Antibody mutations against a land-plant SAM domain

An arginine stands out at this site, second from the end of the target sequence, between a helix and a final isoleucine. The target is a SAM domain-containing protein from Embryophyta, and the binder is an antibody Fv, numbered sequentially along each chain. All structures and binding effects here are plausible predictions, with nothing measured.

Target: MYTALTLKAESVDNFLQSLGLEKYAITFQAEEVDMAALVHMTDEDLKAIGIPMGPRKKIILALETRI

Starting Fv: VH: QVQLQQSGAELVRPGTSVKISCKASGYTFTDNIMGWVKQRPGHGLEWIGDILPKDGKTNYNEKFKGKATLTADTSSSTAYMQLSSLTSEDSAVYFCATRDDLEAYWGQGTTLTVSS VL: DIQMTQSSSSFSVSLGDRTTITCKASEDINYRLAWFQQKPGNAPRLLISGASVRLTGVPSRFSGSGSGKDYTLSITSLQTEDVATYYCQQTDSDPLTFGGGTKLEIK

Predicted structure:
Amino acid sequence: MYTALTLKAESVDNFLQSLGLEKYAITFQAEEVDMAALVHMTDEDLKAIGIPMGPRKKIILALETRI
Amino acid sequence: QVQLQQSGAELVRPGTSVKISCKASGYTFTDNIMGWVKQRPGHGLEWIGDILPKDGKTNYNEKFKGKATLTADTSSSTAYMQLSSLTSEDSAVYFCATRDDLEAYWGQGTTLTVSS
Amino acid sequence: DIQMTQSSSSFSVSLGDRTTITCKASEDINYRLAWFQQKPGNAPRLLISGASVRLTGVPSRFSGSGSGKDYTLSITSLQTEDVATYYCQQTDSDPLTFGGGTKLEIK
């Protein structure tokens, strides 16, 4: 999967910050998720690590930016 | 707010070339991938390729390599698609499209008719 | 290339009913699927991304589901404005590919 946001983000922290989701950074750090892993996460994966529905939608939409 | 304004309809002869423009406004043109889609009756939607305007990097559907050339002019916030060696198979509506993390935006479409 | 098959090209449904539109990929696309709505004379409209995530402004009567190769778009409480052609698209690998479309009509 290839998107403009995943090209620009150097880290999960930077990616989350660009979405206003920096409060969830510790959750991704605890799961040892880097950008290579993040781009493959589904809505179910995000739910499984405890990300609430609103932030999950923001993340998924930011990862899927090609048409 | 966000607008993709495409150039007007084209009626052209086989064997010629055409350049379709897509002028963007209301968002950061350089940082968002611009995709191009072909639509013909009976053939549905076909992805032609995309371009990142910031560095001009393109990805093409193999079917359209040699047919389509995608470029972007960051100073005018305009993406272009040139179609070469036109045949009747190229008669279609062509769309530019982009999306961010909130919404998708489409041009209005450009109808190309290739007629002998 | 990943082939996307929408097995029904069209069908008619009564107002207020529920309907589903199916989309099958030739290989596992891992939820990387979008649904588009297109009305005559208009550009397509992105409804759902990531198999199940509705974009802003998309009514809740639209929902997406599925996994692996098999995905569905569900429309409940069908309204007259839902008359359109619906396309799936896989975004897992290049070239990005669309299904052939499913035209939805009201009886």
């Amino acid at each position: 999967m290839y998107t403009a946001l995943t090209l620009k983000a150097e880290s999960v922290d930077n990616f989350l910050q660009s979405l206003g989701l920096e409060k969830y950074a510790i959750t991704f750090q605890a799961e040892e998720v880097d950008m290579a892993a993040l781009v493959h996460m589904t809505d179910e994966d995000l739910k499984a690590i405890g990300i609430p529905m609103g932030p999950r939608k923001k993340i998924i939409l930011a990862l899927e930016t090609r048409i | 707010q966000v607008q993709l304004q495409q150039s007007g309809a084209e009626l052209v002869r086989p064997g010629t070339s055409v350049k379709i423009s897509c002028k963007a406004s209301g968002y950061t043109f350089t940082d968002n991938i611009m995709g191009w889609v072909k639509q013909r009756p009976g053939h549905g939607l076909e992805w032609i390729g995309d371009i990142l305007p910031k560095d001009g990097k393109t990805n093409y559907n193999e079917k359209f390599k040699g047919k389509a050339t995608l470029t972007a002019d960051t100073s005018s916030s305009t993406a272009y698609m040139q179609l070469s060696s036109l045949t009747s198979e190229d008669s279609a509506v062509y769309f530019c499209a982009t999306r961010d993390d909130l919404e998708a935006y489409w041009g209005q479409g450009t109808t190309l008719t290739v007629s002998s | 290339d990943i082939q996307m098959t929408q097995s029904s090209s069209s069908f008619s449904v009564s107002l207020g009913d529920r309907t589903t539109i199916t989309c099958k990929a030739s290989e596992d696309i891992n939820y990387r699927l979008a649904w588009f709505q297109q009305k005559p004379g208009n550009a397509p409209r992105l409804l759902i991304s990531g198999a199940s995530v509705r974009l802003t402004g998309v009514p809740s009567r639209f929902s997406g589901s599925g996994s692996g190769k098999d995905y569905t778009l569900s429309i409940t409480s069908l309204q007259t404005e839902d008359v359109a052609t619906y396309y799936c698209q896989q975004t897992d690998s290049d070239p990005l590919t669309f299904g052939g479309g499913t035209k939805l009509e009201i009886k």

At the outset, target Arg66 forms salt bridges with heavy-chain Asp50 and light-chain Asp94. Target Ile67 rests against heavy-chain Ala97, Arg99 and Trp106 and light-chain Leu96, while light-chain Val53 and Leu55 cover target Leu61. Each step mutates the best design so far, called the parent.

The first step changes heavy-chain Leu52 to Asp and light-chain Arg32 to Lys. The leucine grazes target Leu7; the arginine touches target His40 and hydrogen-bonds to the Val39 backbone. Predicted binding is up, and this becomes the parent. Asp52 has no steady partner, but Lys32 keeps the backbone bond and adds a salt bridge to target Glu64, a plausible source of the gain.

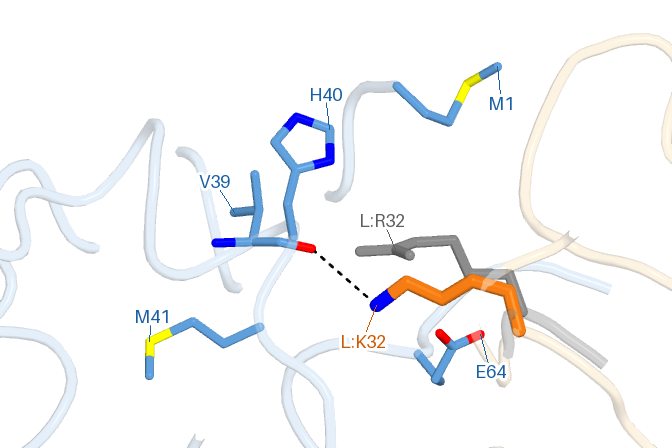
Light-chain Arg32 to Lys near target Val39, His40 and Glu64, with the old side chain gray, the new one orange and target residues blue. The close-ups each come from a single predicted structure, whose polar contacts are dashed; the text counts only contacts that most of the models share.

The second step changes heavy-chain Asp52 to Leu, Asp101 to Glu and Glu103 to Asp. Of these, only Asp101 holds steady contacts, with target Leu61 and Ala62. Computed affinity turns out about unchanged, so the parent stays. Leu52 meets target Leu7, Glu101 lies against target Leu5 and Ala62, and Asp103 stays free. Keeping both CDR-H3 charges may make those swaps tolerable.

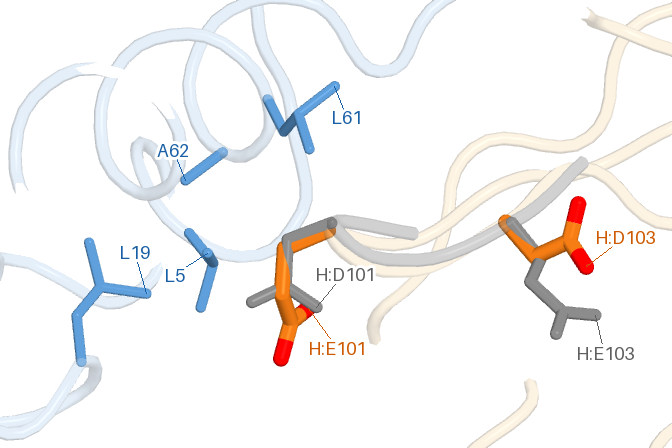
Heavy-chain Asp101 to Glu and Glu103 to Asp, with target Leu5, Leu61 and Ala62.

The third step changes only heavy-chain Asp101 to Thr, beside target Leu61 and Ala62. The variant's predicted affinity is greatly decreased, and no reliable binding arrangement emerges. The charge or shape of Asp101 seems to matter more than its contacts reveal.

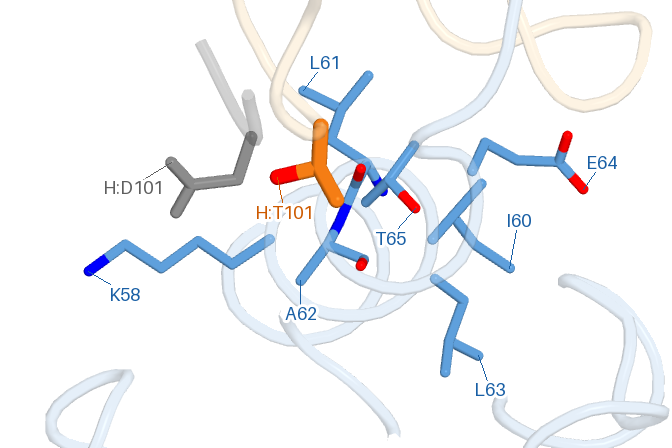
Heavy-chain Asp101 to Thr, overlaid on the parent's pose near target Lys58, Leu61 and Ala62.

The fourth step combines heavy-chain Arg99 to His with light-chain Ser49 to Asp and Thr91 to Leu. Arg99 runs along target Glu64 through Ile67, bonding to the Glu64 backbone; Thr91 also hydrogen-bonds to Glu64, and Ser49 brushes it and Leu61. After these mutations, the binder is expected to lose much affinity. Its placement is uncertain, but removing hydrogen bonds to Glu64 while putting an acid nearby could explain the loss.

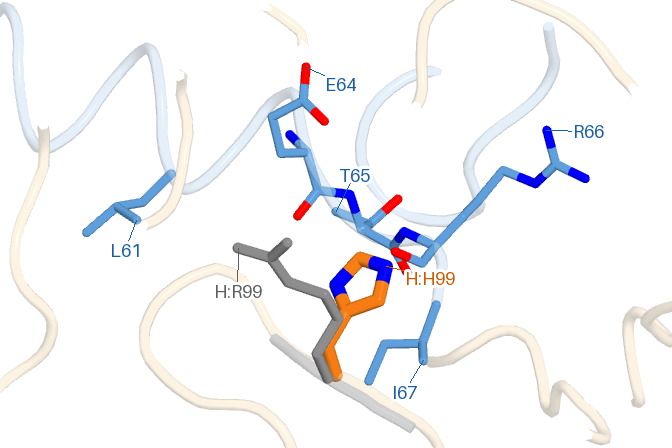
Heavy-chain Arg99 to His, overlaid on the parent's pose beside target Glu64 through Ile67.

The fifth step changes heavy-chain Asp31 to Pro and Asp101 to Phe. The former skims target Ala4 and Lys8, and the latter touches Leu61 and Ala62. Modelled binding is down against the parent. The binder shifts, Phe101 meets target Phe15, Pro31 has no steady contact, and light-chain Tyr31 loses its hydrogen bond to target Glu44. The new hydrophobic contact apparently fails to repay the rearrangement.

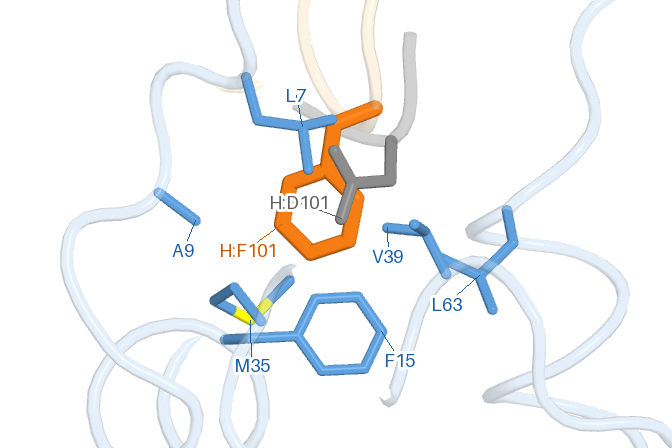
Heavy-chain Asp101 to Phe near target Leu7, Phe15 and Leu63, with the parent overlaid on the new pose.

The sixth step pairs heavy-chain Arg99 to His with light-chain Asp94 to Glu, altering the residue along the target's tail and a salt-bridge partner of Arg66. Predicted affinity turns out far lower, with no dependable pose. Glutamate keeps the charge, so suspicion falls on histidine, shorter than arginine and mostly neutral, though neither mutation is isolated.

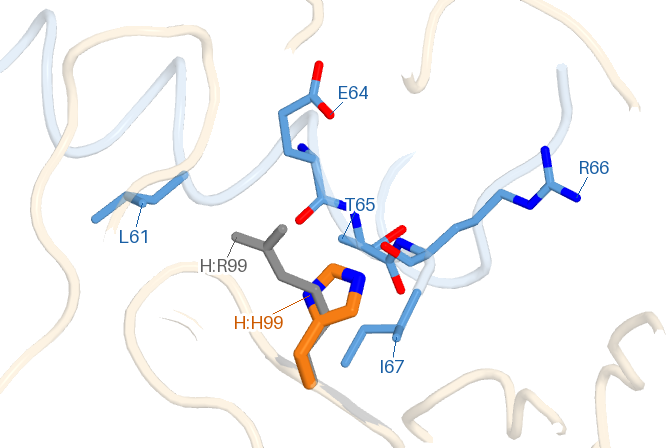
Heavy-chain Arg99 to His, superposed on the parent's pose near target Glu64, Arg66 and Ile67.

The seventh step changes heavy-chain Thr98 to Tyr, Arg99 to Tyr and Asp101 to Asn. These respectively graze target Ile67, follow the tail, and touch Leu61 and Ala62. Computed affinity is sharply decreased, and the complex is unresolved. Adjacent rings may crowd the tail, and CDR-H3 also loses charges.

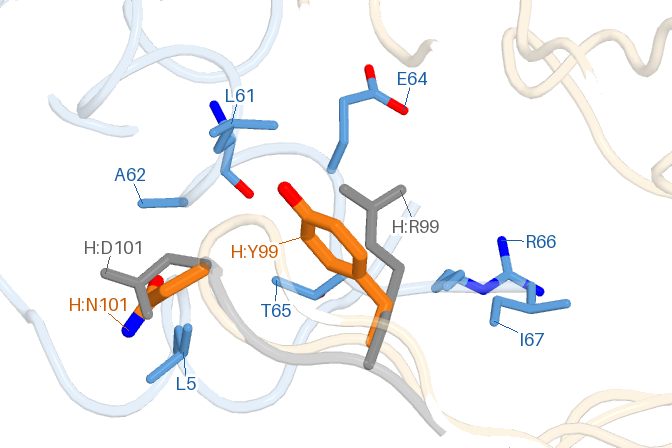
Heavy-chain Arg99 to Tyr and Asp101 to Asn, overlaid on the parent's pose near target Leu61, Glu64 and Ile67.

The eighth step combines heavy-chain Leu102 to Gln with light-chain Tyr31 to Lys and Asp92 to Tyr. Only Tyr31 has steady contacts, touching target Thr42 and hydrogen-bonding to Glu44. The binder shows a predicted gain in affinity and becomes the parent. Lys31 still touches Thr42 and now forms a salt bridge with Glu44, while light-chain Phe36 reaches target Ile67. Gln102 and Tyr92 find no steady partners. The charge pairing is a likely contributor, but credit belongs to the set.

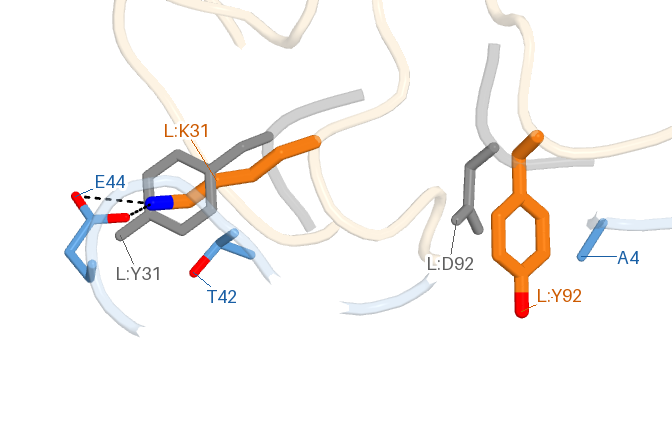
Light-chain Tyr31 to Lys and Asp92 to Tyr, with target Ala4, Thr42 and Glu44.

The ninth step changes heavy-chain Arg99 to Glu and light-chain Asp94 to Lys, at the contacts with target Glu64 and Arg66. Predicted binding is far down, with no trustworthy placement. Both reversals probably bring like charges together.

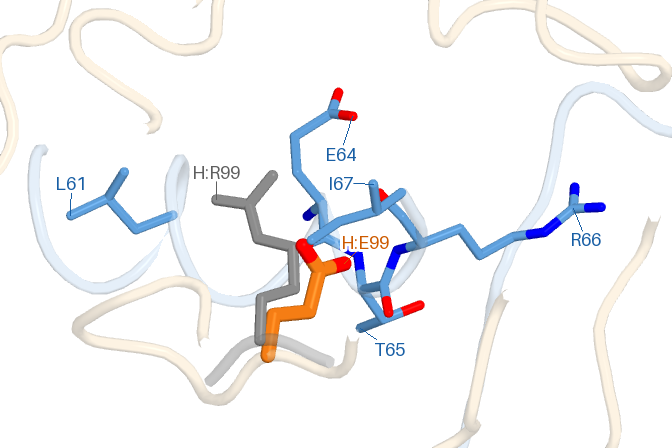
Heavy-chain Arg99 to Glu, overlaid on the parent's pose beside target Glu64 through Ile67.

The tenth step changes only light-chain Leu96 to Glu, where the leucine lies against target Arg66. Modelled affinity turns out much lower, and no convincing complex forms. An acid might seem suited to arginine, but this spot probably needs nonpolar packing, with heavy-chain Asp50 and light-chain Asp94 already supplying the charge.

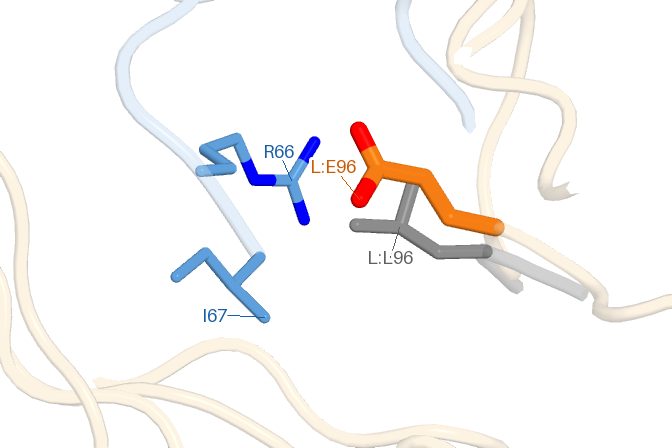
Light-chain Leu96 to Glu, overlaid on the parent's pose by target Arg66 and Ile67.

The eleventh step changes heavy-chain Ala97 to Leu, against target Ile67, and light-chain Asp94 to Thr, opposite Arg66. The variant's expected affinity is greatly decreased, and its pose is unsettled. Leucine may overfill the space around Ile67, and threonine cannot form a salt bridge.

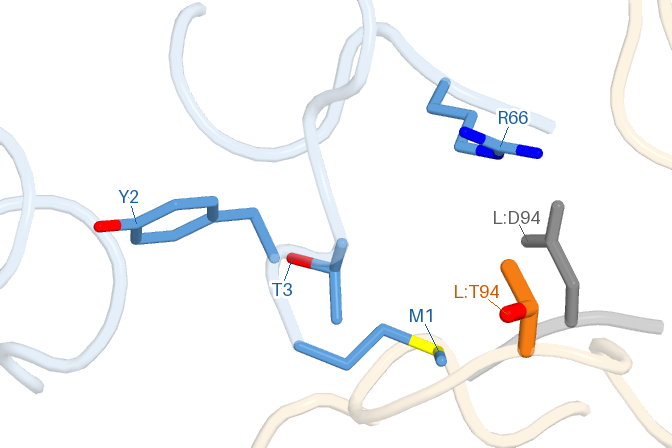
Light-chain Asp94 to Thr, with target Tyr2, Thr3 and Arg66.

The twelfth step changes heavy-chain Asp50 to Asn and light-chain Ser49 to Asn. The aspartate pairs with target Arg66, and the serine brushes Leu61 and Glu64. The binder shows a large predicted loss in affinity. Asn50 only grazes Arg66, Asn49 remains marginal, and light-chain Lys32 loses its bridge to Glu64. Since Asn resembles Asp in size, the missing charge is a likely cause.

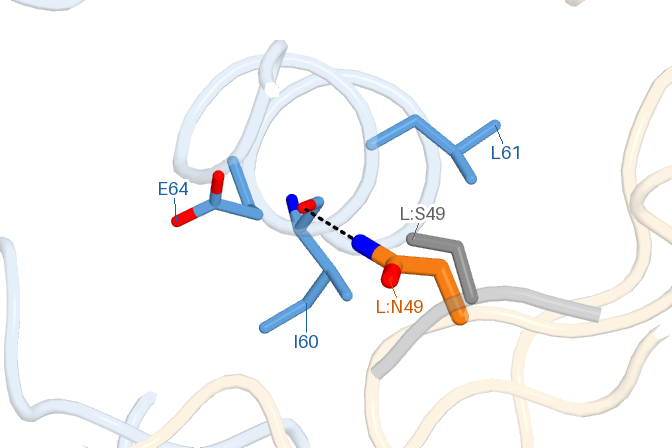
Light-chain Ser49 to Asn beside target Ile60, Leu61 and Glu64.

The thirteenth step combines heavy-chain Asp101 to Tyr with light-chain Ser49 to His and Gln89 to Val. Asp101 touches target Leu61 and Ala62, Ser49 skims Leu61 and Glu64, and Gln89 skims Ile67. Computed binding is far down, without a credible pose. This fits a preference for acid at heavy-chain position 101, although the other mutations may contribute.

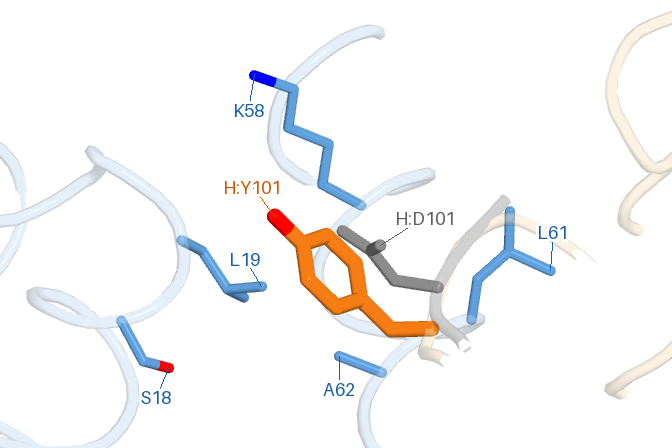
Heavy-chain Asp101 to Tyr, overlaid on the parent's pose near target Lys58, Leu61 and Ala62.

The fourteenth step changes heavy-chain Lys57 to Glu, at a position without steady target contact. Predicted affinity turns out essentially unchanged, and the parent stays. Glu57 does form a salt bridge with target Lys8, but such a pair at the rim may barely offset the water it displaces.

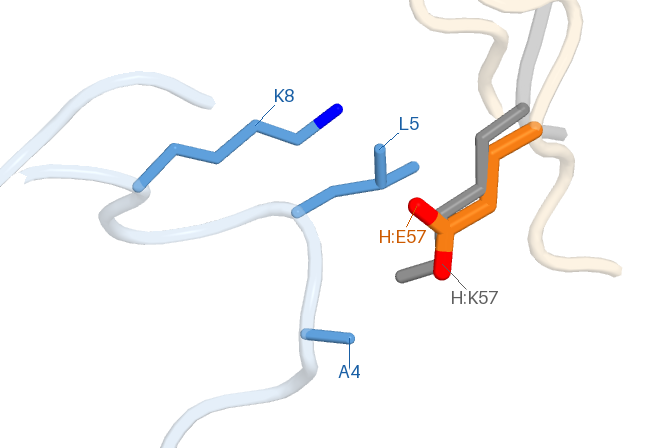
Heavy-chain Lys57 to Glu near target Ala4, Leu5 and Lys8.

The fifteenth step combines heavy-chain Asp50 to Leu with light-chain Leu55 to Gln and Asp94 to Leu. The aspartates hold target Arg66, and Leu55 covers target Leu61. Modelled affinity is steeply decreased, with no reliable structure. Arg66 is presumably left without charge partners, while Leu61 faces a more polar neighbor.

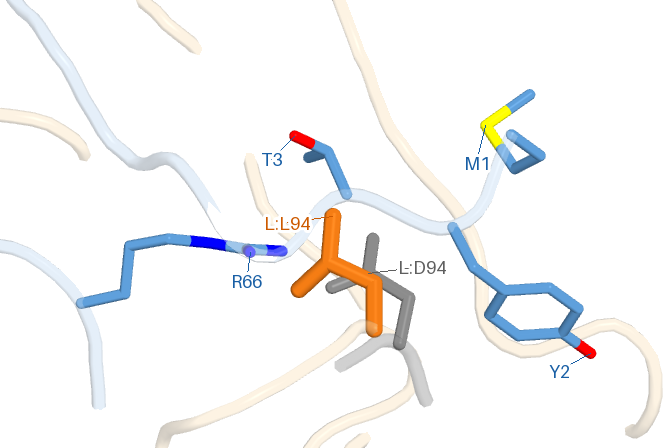
Light-chain Asp94 to Leu, overlaid on the parent's pose near target Tyr2 and Arg66.

The sixteenth step changes only heavy-chain Asp100 to Tyr, another position without steady contact. The binder shows a predicted gain in affinity, and the mutation is kept. Tyr100 makes no steady contact either. Heavy-chain Arg99 now bonds to the backbone of target Leu61, and heavy-chain Thr30 to target Lys8, while heavy-chain Asp101 loses its packing and light-chain Lys32 its salt bridge. The contacts do not clearly explain the gain; the loop may settle differently.

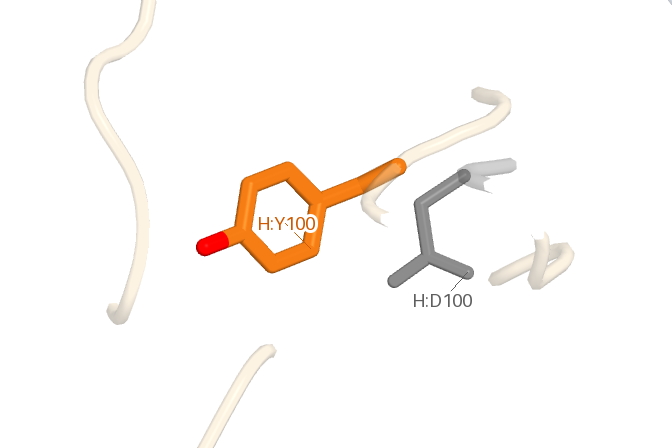
Heavy-chain Asp100 to Tyr, with no target residue close enough to draw.

This design is the best overall, with predicted binding far above the start and a confidently modelled interface. It carries heavy-chain Asp52, Tyr100 and Gln102 and light-chain Lys31, Lys32 and Tyr92. Some formerly idle residues now engage the target: Asp52 pairs with Lys8, Gln102 meets Lys58 and Leu61, and Tyr92 covers Met1 and Tyr2.

Final Fv: VH: QVQLQQSGAELVRPGTSVKISCKASGYTFTDNIMGWVKQRPGHGLEWIGDIDPKDGKTNYNEKFKGKATLTADTSSSTAYMQLSSLTSEDSAVYFCATRYDQEAYWGQGTTLTVSS VL: DIQMTQSSSSFSVSLGDRTTITCKASEDINKKLAWFQQKPGNAPRLLISGASVRLTGVPSRFSGSGSGKDYTLSITSLQTEDVATYYCQQTYSDPLTFGGGTKLEIK

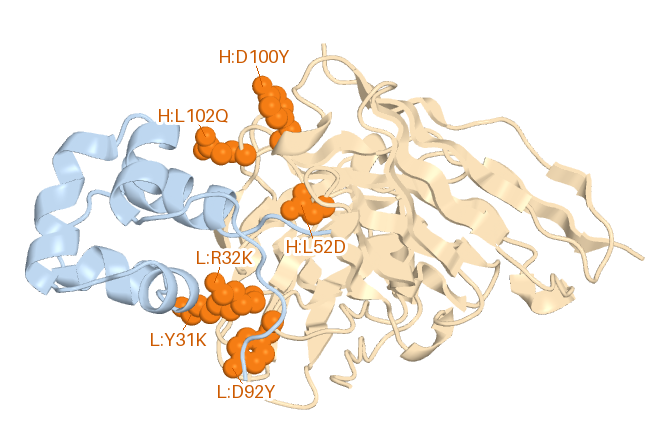
The final complex, target pale blue and binder pale orange, with side chains that differ from the start as orange spheres.

The predictions favor a binder built around target Arg66 and Ile67, with acids at heavy-chain 50 and light-chain 94, leucine at light-chain 96, a small residue at heavy-chain 97 and arginine at heavy-chain 99. Of these, only the leucine is tested alone. They also favor nonpolar cover for target Leu61, a hydrogen bond to target Glu64, lysines at light-chain 31 and 32 facing target Glu44 and the Val39 backbone, tyrosine at heavy-chain 100 and an acid at heavy-chain 101. They argue against neutralizing or reversing the charges around the target's tail, crowding Ile67, or replacing nonpolar packing with charge, and an extra salt bridge at the rim is no assurance of a gain.